# Side-chain replacements in a minibinder for 7,8-dihydroneopterin aldolase

The target is 7,8-dihydroneopterin aldolase from Fulvivirga.

Target sequence: MGKITLEGLAFYSYHGYHAVERENGNHFELNITVDTDFSDAAENDDLAKTVDYEKLYAIAKTEMANTSKLLEHVVNNIGKRILKEEGVNEVEVSLSKFNPPINGECKRATVSMKFRH

Starting binder sequence: MSKEMALIMLENSAKFFARFDAKLDKLDLDSEEGKYLFRYFLQTLRSMKDYADASDPEIRARLARVEADGERLLRRIRRLQRRQRRRRRRRR

The two are predicted to dock like this:
């Protein structure tokens, strides 16, 4: 069982609990790791036998273009959609919001979830 | 942050400053909404430099304009805060 990771996916998106957050937007970073058996692909140099990370990015891009109140909702939607992709056994999704409005110095707030069959 | 993302951030910050400024005449700055919006405003003004690395002249010029608008708004908010405090001290 191997891992494929997209790390540091950058988005300017409009998620946030307060209306002013959803109006103004923020900088986000998304990390996605899938567990998959790519032994056939690794042995035979065959793209068709592994999980296509361009597809993972396309799913992420679609969900990040929506507007949600909760980062947990975004992470849940991304993880569940990726888990349906062929060959995916487990997904971990981590979403960070930079400079969260928490009345204090904070570089980022991060929500992570793990999904398996 | 890409140049495109920085320009979006600066544009949205300018729009927020204009919307907040328009709200000030009707907003109680001591209400929960007023406190939150003012805190959000201060964080926006403080954080713009983090996103707007000024190696690009277009970003530098836009940042300067949006910062000036934000500083002007901050001065107006401080005046309103002083006025509201004086009104409360005079009430019986």
């Amino acid at each position: 069982m191997g891992k494929i990771t997209l790390e540091g996916l950058a988005f300017y998106s409009y998620h946030g609990y307060h209306a002013v957050e959803r109006e103004n937007g923020n900088h986000f970073e998304l990390n996605i790791t899938v567990d998959t058996d790519f032994s056939d692909a690794a042995e035979n140099d065959d793209l068709a036998k592994t999980v296509d990370y361009e597809k993972l990015y396309a799913i992420a891009k679609t969900e990040m273009a929506n507007t949600s109140k909760l980062l947990e909702h975004v992470v849940n939607n991304i993880g569940k959609r990726i888990l349906k992709e062929e060959g995916v056994n487990e997904v971990e999704v981590s979403l960070s919001k930079f400079n969260p409005p928490i009345n204090g110095e904070c570089k980022r707030a991060t929500v992570s979830m793990k999904f398996r069959h | 942050m890409s140049k495109e993302m920085a320009l979006i951030m600066l544009e949205n910050s300018a729009k927020f400053f204009a919307r907040f400024d328009a709200k000030l005449d009707k907003l109680d700055l001591d209400s929960e909404e007023g406190k939150y919006l003012f805190r959000y405003f201060l964080q926006t003004l403080r954080s713009m430099k983090d996103y707007a690395d000024a190696s690009d002249p277009e970003i530098r010029a836009r940042l300067a304009r949006v910062e000036a608008d934000g500083e002007r708004l901050l001065r107006r908010i401080r005046r309103l805060q002083r006025r509201q405090r004086r009104r409360r001290r005079r009430r019986r």

Every structure and outcome here is a prediction, with no binding measurement behind it.

## Design 1: Asn12Arg, Tyr40Arg, Ser47Met

Problem: The starting binder is our first reference. In its first helix, Asn12 hydrogen-bonds to target Tyr14 and the Asn24 backbone. In its second, Tyr40 lies against target Val20 and Pro101 and bonds to Asn24, while Ser47 touches target Asn99. What happens with two arginines and a methionine here?

Solution: The design scores far below the reference and cannot be placed reliably on the target. Lost hydrogen bonds and ring packing may be responsible, but the replacements cannot be judged separately.

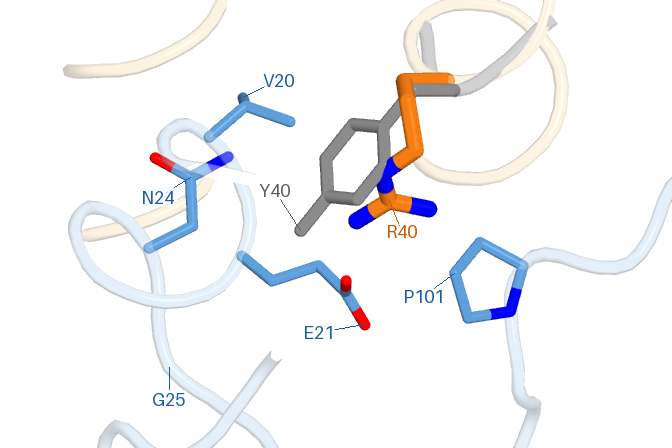
Tyr40Arg is overlaid on the reference pose, with the old side chain gray, the new one orange, and target residues including Val20, Asn24 and Pro101 blue. Here and below, any dashes link polar atoms that lie close in one sampled model; only those that persist from model to model count as bonds in the text.

## Design 2: Met5Ile

Problem: Binder Met5, in the first helix, rests on the target strand of Ala10, Phe11 and Tyr12. How does branched isoleucine compare?

Solution: It scores about level, so the reference stays. Ile5 covers the same residues and reaches target His27, suggesting that another similarly sized hydrophobic side chain can serve.

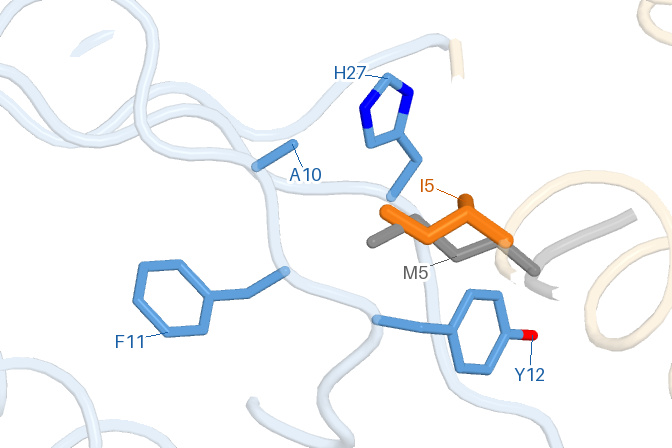
Met5Ile appears beside target Ala10, Phe11, Tyr12 and His27.

## Design 3: Ala54Pro

Problem: Binder Ala54 sits in a loop, without lasting target contact. Does a rigid proline matter there?

Solution: The modelled interaction is essentially unchanged, and alanine stays. Proline also makes no lasting contact, which probably explains the indifference.

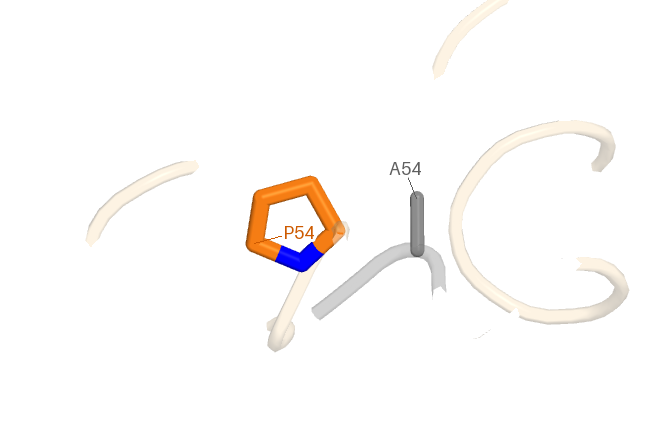
Ala54Pro is shown with no target residue near enough to draw.

## Design 4: Met1Gln, Arg19Lys, Arg39Gln

Problem: The binder's terminal Met1 touches target His27. Its first-helix Arg19 forms a salt bridge with target Glu23 and a hydrogen bond to Asn24, and its second-helix Arg39 leans on target Asn103. What follows from replacing all three?

Solution: The design roughly ties with the reference, which is retained. Gln1 and Lys19 lose their contacts, while Gln39 meets target Ile102 and Asn103. The salt bridge seems dispensable, perhaps because water competes for those charges.

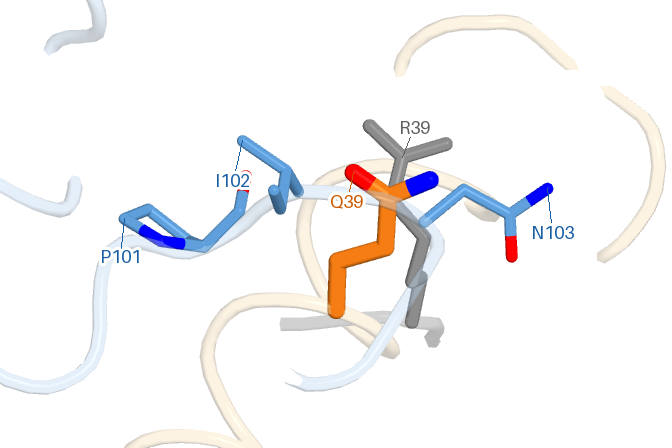
Arg39Gln is drawn with target Pro101, Ile102 and Asn103.

## Design 5: Tyr40Gln

Problem: Binder Tyr40 contacts target Val20, Pro101 and Asn24. What does glutamine, able to hydrogen-bond but lacking a ring, do here?

Solution: The modelled interaction gets weaker, so tyrosine stays. The binder adopts a different pose, with Gln40 bonding to target Asn99. The ring probably helps seat the binder against the nonpolar valine and proline.

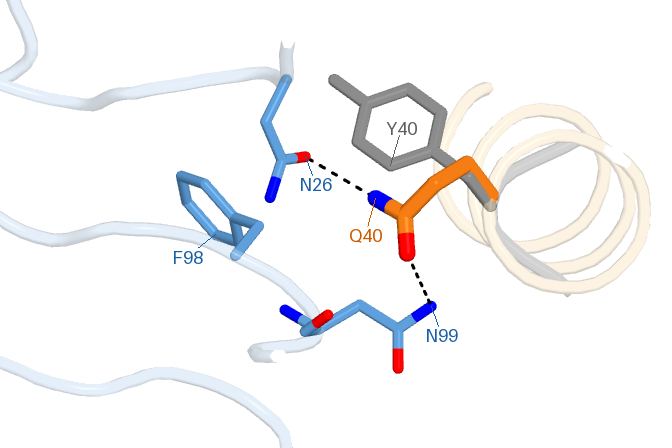
Tyr40Gln is shown near target Asn26, Phe98 and Asn99, with the old binder overlaid on the new pose.

## Design 6: Leu37Lys, Arg39Tyr, Tyr40Val

Problem: Along the binder's second helix, Leu37 and Tyr40 share target Val20, while Arg39 meets target Asn103. How does this trio of replacements fare?

Solution: It scores far below the reference, with no dependable pose. A charge beside target Val20 and loss of the binder's Tyr40 ring are both plausible causes.

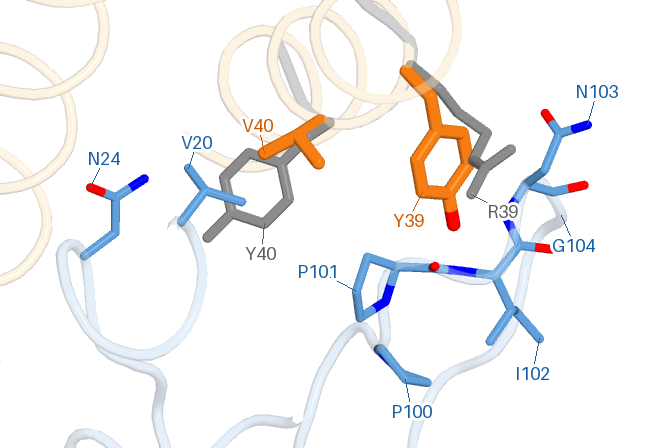
Arg39Tyr and Tyr40Val are overlaid on the reference pose near target Val20, Asn24, Pro101 and Asn103.

## Design 7: Met5Leu

Problem: Binder Met5 spans target Ala10, Phe11 and Tyr12. What changes with leucine?

Solution: The score hardly moves, and the reference stands. Leu5 keeps target Ala10 and Phe11 but releases Tyr12, while several contacts shift elsewhere. Leucine apparently supplies enough nonpolar bulk.

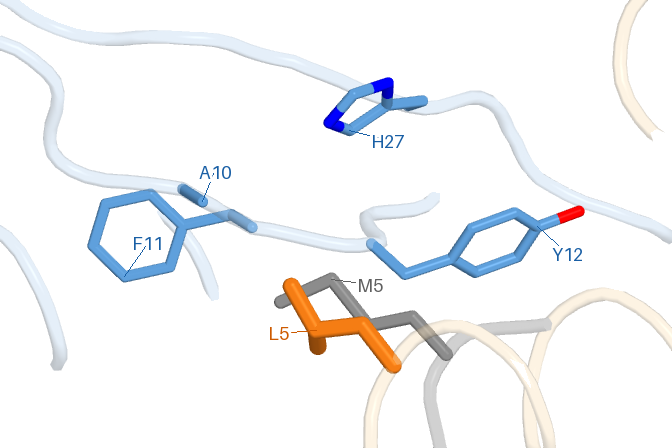
Met5Leu is shown with target Ala10, Phe11, Tyr12 and His27.

## Design 8: Met5Ile, Leu37Arg, Gln43Leu

Problem: Binder Met5 lies on the target strand, Leu37 on target Val20, and second-helix Gln43 on target Pro101. What is the effect of changing them together?

Solution: The modelled interaction gets much weaker, and the design is dropped. Ile5 keeps the strand contacts and Leu43 meets target Asn99 and Pro101, but Arg37 only grazes Val20. Since Met5Ile alone is neutral, suspicion falls on the other two, particularly the charge facing a hydrophobic valine.

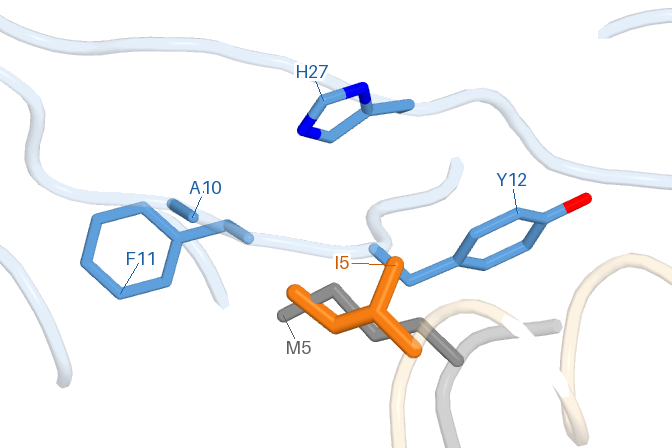
Met5Ile is drawn alongside target Ala10, Phe11, Tyr12 and His27.

## Design 9: Asn12Trp, Arg19Asn, Tyr36Ala

Problem: Binder Asn12 bonds to target Tyr14 and Asn24, and Arg19 to target Glu23 and Asn24. Second-helix Tyr36 bonds to target His18 and touches Val20. What happens when the first grows and the others shrink?

Solution: The design falls far below the reference, and its placement is uncertain. Tryptophan may crowd a polar site while alanine removes packing, though neither effect is isolated.

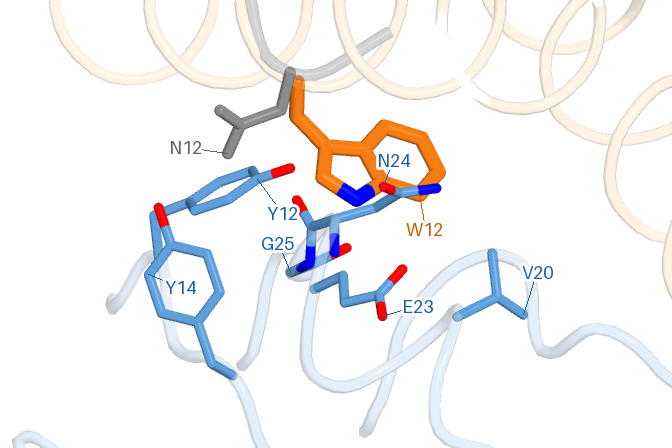
Asn12Trp is overlaid on the reference pose among target Tyr12, Tyr14, Glu23 and Asn24.

## Design 10: Arg39Gln

Problem: Binder Arg39 rests against target Asn103. What does neutral glutamine do on its own?

Solution: The modelled interaction holds steady, leaving the reference in place. Gln39 keeps that contact, so the positive charge appears unnecessary.

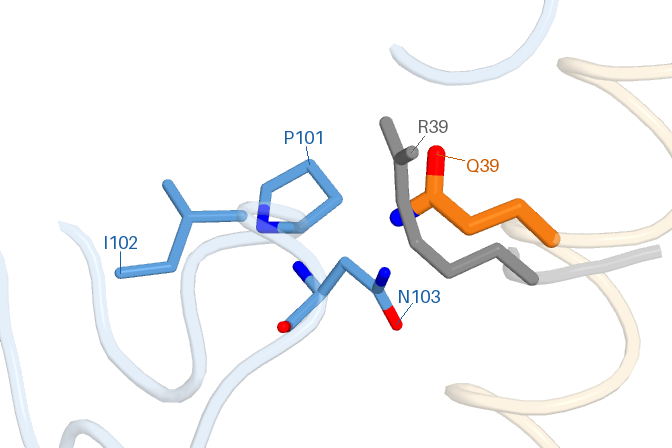
Arg39Gln appears next to target Pro101, Ile102 and Asn103.

## Design 11: Tyr36Phe

Problem: Binder Tyr36 touches target Val20 and hydrogen-bonds to His18. Does removing its hydroxyl matter?

Solution: The two designs score alike, and tyrosine is kept. Phe36 loses the bond but lies against target His18, Val20 and Pro101, suggesting that the ring matters more than the hydroxyl.

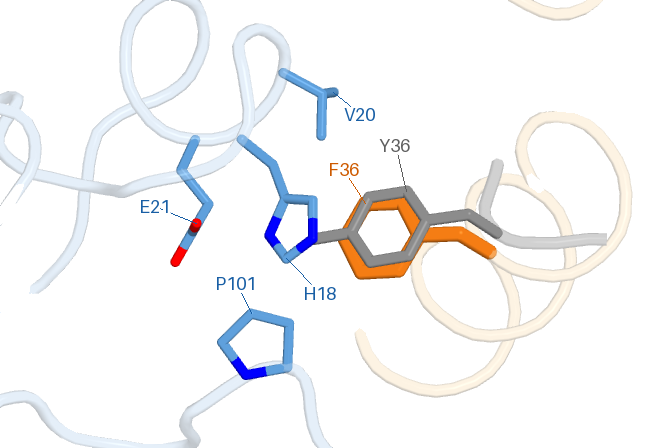
Tyr36Phe is shown with target His18, Val20, Glu21 and Pro101.

## Design 12: Met5Val

Problem: How does valine fare where binder Met5 covers target Ala10, Phe11 and Tyr12?

Solution: It scores below the reference and is discarded. Val5 merely brushes target Tyr12, and binder Gln43 loses target Pro101. Valine is probably too short for a gap that methionine, isoleucine and leucine can span.

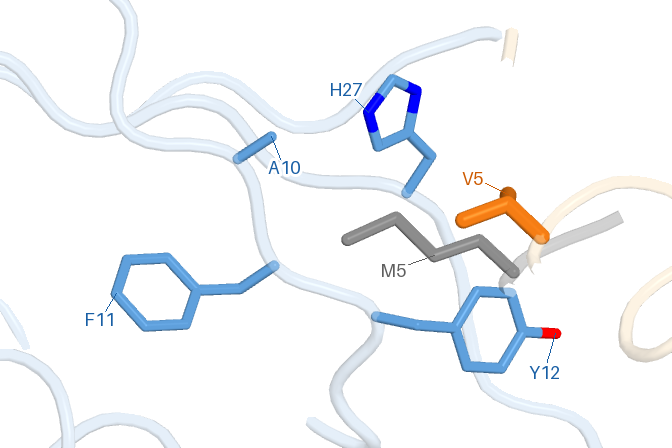
Met5Val is drawn with target Ala10, Phe11, Tyr12 and His27.

## Design 13: Met5Ile, Arg39Tyr, Tyr51His

Problem: Binder Met5 covers the target strand, Arg39 meets target Asn103, and second-helix Tyr51 skims target His27 and Asn99. What does this combination do?

Solution: The modelled interaction gets stronger, and all three replacements enter the new reference. Ile5 keeps the strand, His51 grazes target His27, and Tyr39 spreads across target Pro101, Ile102 and Asn103. Elsewhere, binder Tyr40 gains a bond to the target's Gly25 backbone, and binder Arg46 and Ser47 gain packing and a hydrogen bond, respectively, with target Asn99. A broad ring may suit this proline-containing loop, but Arg39Tyr is never tested alone and does not rescue Design 6.

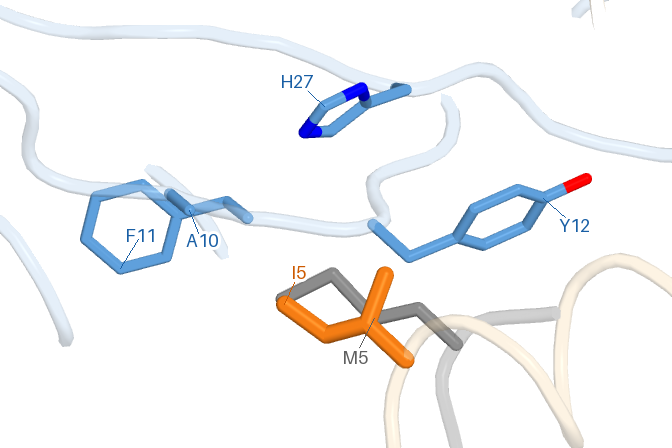
Met5Ile appears with target Ala10, Phe11, Tyr12 and His27.

## Design 14: Phe16Tyr, Gln43Thr, Asp50His

Problem: In the new reference, first-helix Phe16 contacts target Val20 and Asn24. Binder Gln43 bonds to target Asn26 and lies along Asn99 to Pro101, while second-helix Asp50 bonds to target Asn99. How do these replacements compare?

Solution: The design scores far below the reference and is set aside. Tyr16 keeps its neighbours, Thr43 retains only target Asn99 and Pro101, and His50 disengages. Binder Arg46 and Ser47 also lose target Asn99, so disruption around that asparagine is a likely contributor.

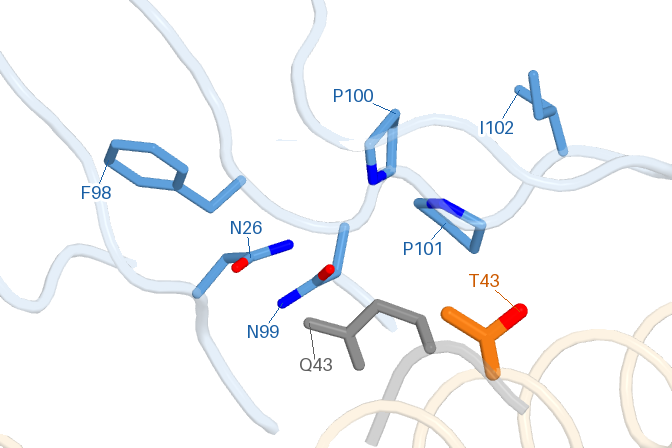
Gln43Thr is shown near target Asn26, Asn99, Pro100 and Pro101.

## Design 15: Gln43Ser

Problem: Binder Gln43 reaches target Asn26 and the loop from Asn99 to Pro101. What happens with a much shorter serine?

Solution: This design scores above the reference and takes its place. Ser43 gives up target Asn26 and Pro100, but touches Asn99 and Pro101 and hydrogen-bonds to the Asn99 backbone. A small, unbranched polar side chain may fit this loop more comfortably.

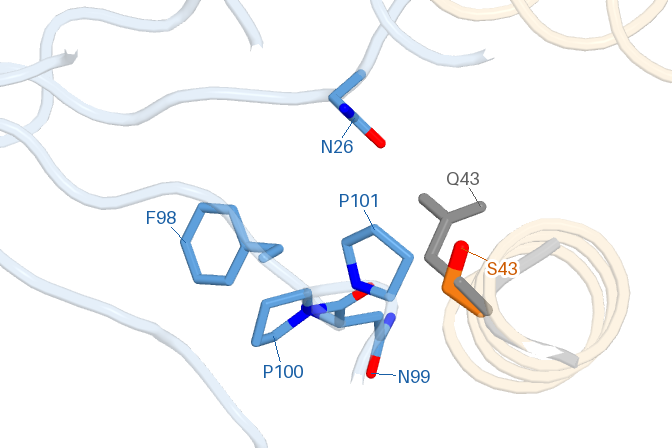
Gln43Ser is drawn beside target Asn26, Asn99, Pro100 and Pro101.

## Design 16: Arg62Lys

Problem: Binder Arg62, in the third helix, has no persistent target contact. What does lysine change?

Solution: The score stays about even, and arginine remains. Lys62 likewise makes no persistent contact. Binder Ser43 loses its bond to the target backbone, so that bond alone may not explain serine's advantage.

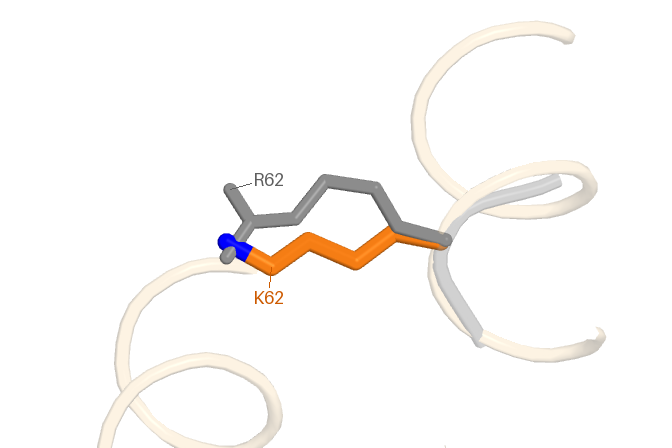
Arg62Lys appears on its own, as no target residue lies close enough to be drawn.

## The best design

Design 15 is best overall, carrying Met5Ile, Arg39Tyr, Gln43Ser and Tyr51His. It scores far above the start, and its interface is predicted with confidence.

Final sequence: MSKEIALIMLENSAKFFARFDAKLDKLDLDSEEGKYLFYYFLSTLRSMKDHADASDPEIRARLARVEADGERLLRRIRRLQRRQRRRRRRRR

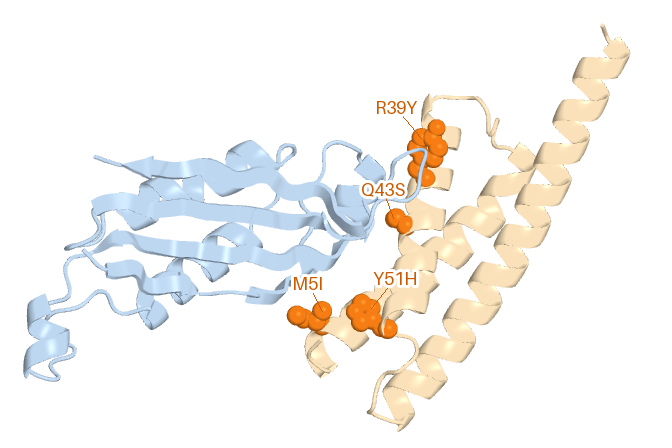
The final complex shows the target in pale blue and the binder in pale orange, with side chains that differ from the start as orange spheres.

## What this target wants from a binder

On the binder's first helix, the predictions favor a hydrophobic residue larger than valine at position 5, facing target Ala10 and Phe11. The best design also keeps Ile8 and Met9 against target Tyr12, polar Asn12 bonded to target Tyr14 and Asn24, and Phe16 against target Val20.

On the second helix, they favor tyrosine at 40 against target Val20 and Pro101, and serine at 43. Combined replacements suggest, less firmly, rings at 36 and 39, leucine at 37, and Ser47 and Asp50 as hydrogen-bond partners for target Asn99.

The predictions argue against shortening position 5 to valine or removing the ring at 40. Bulky residues at 12, positive charges at 37 and histidine at 50 also warrant caution, although each appears only within a poorly scoring combination.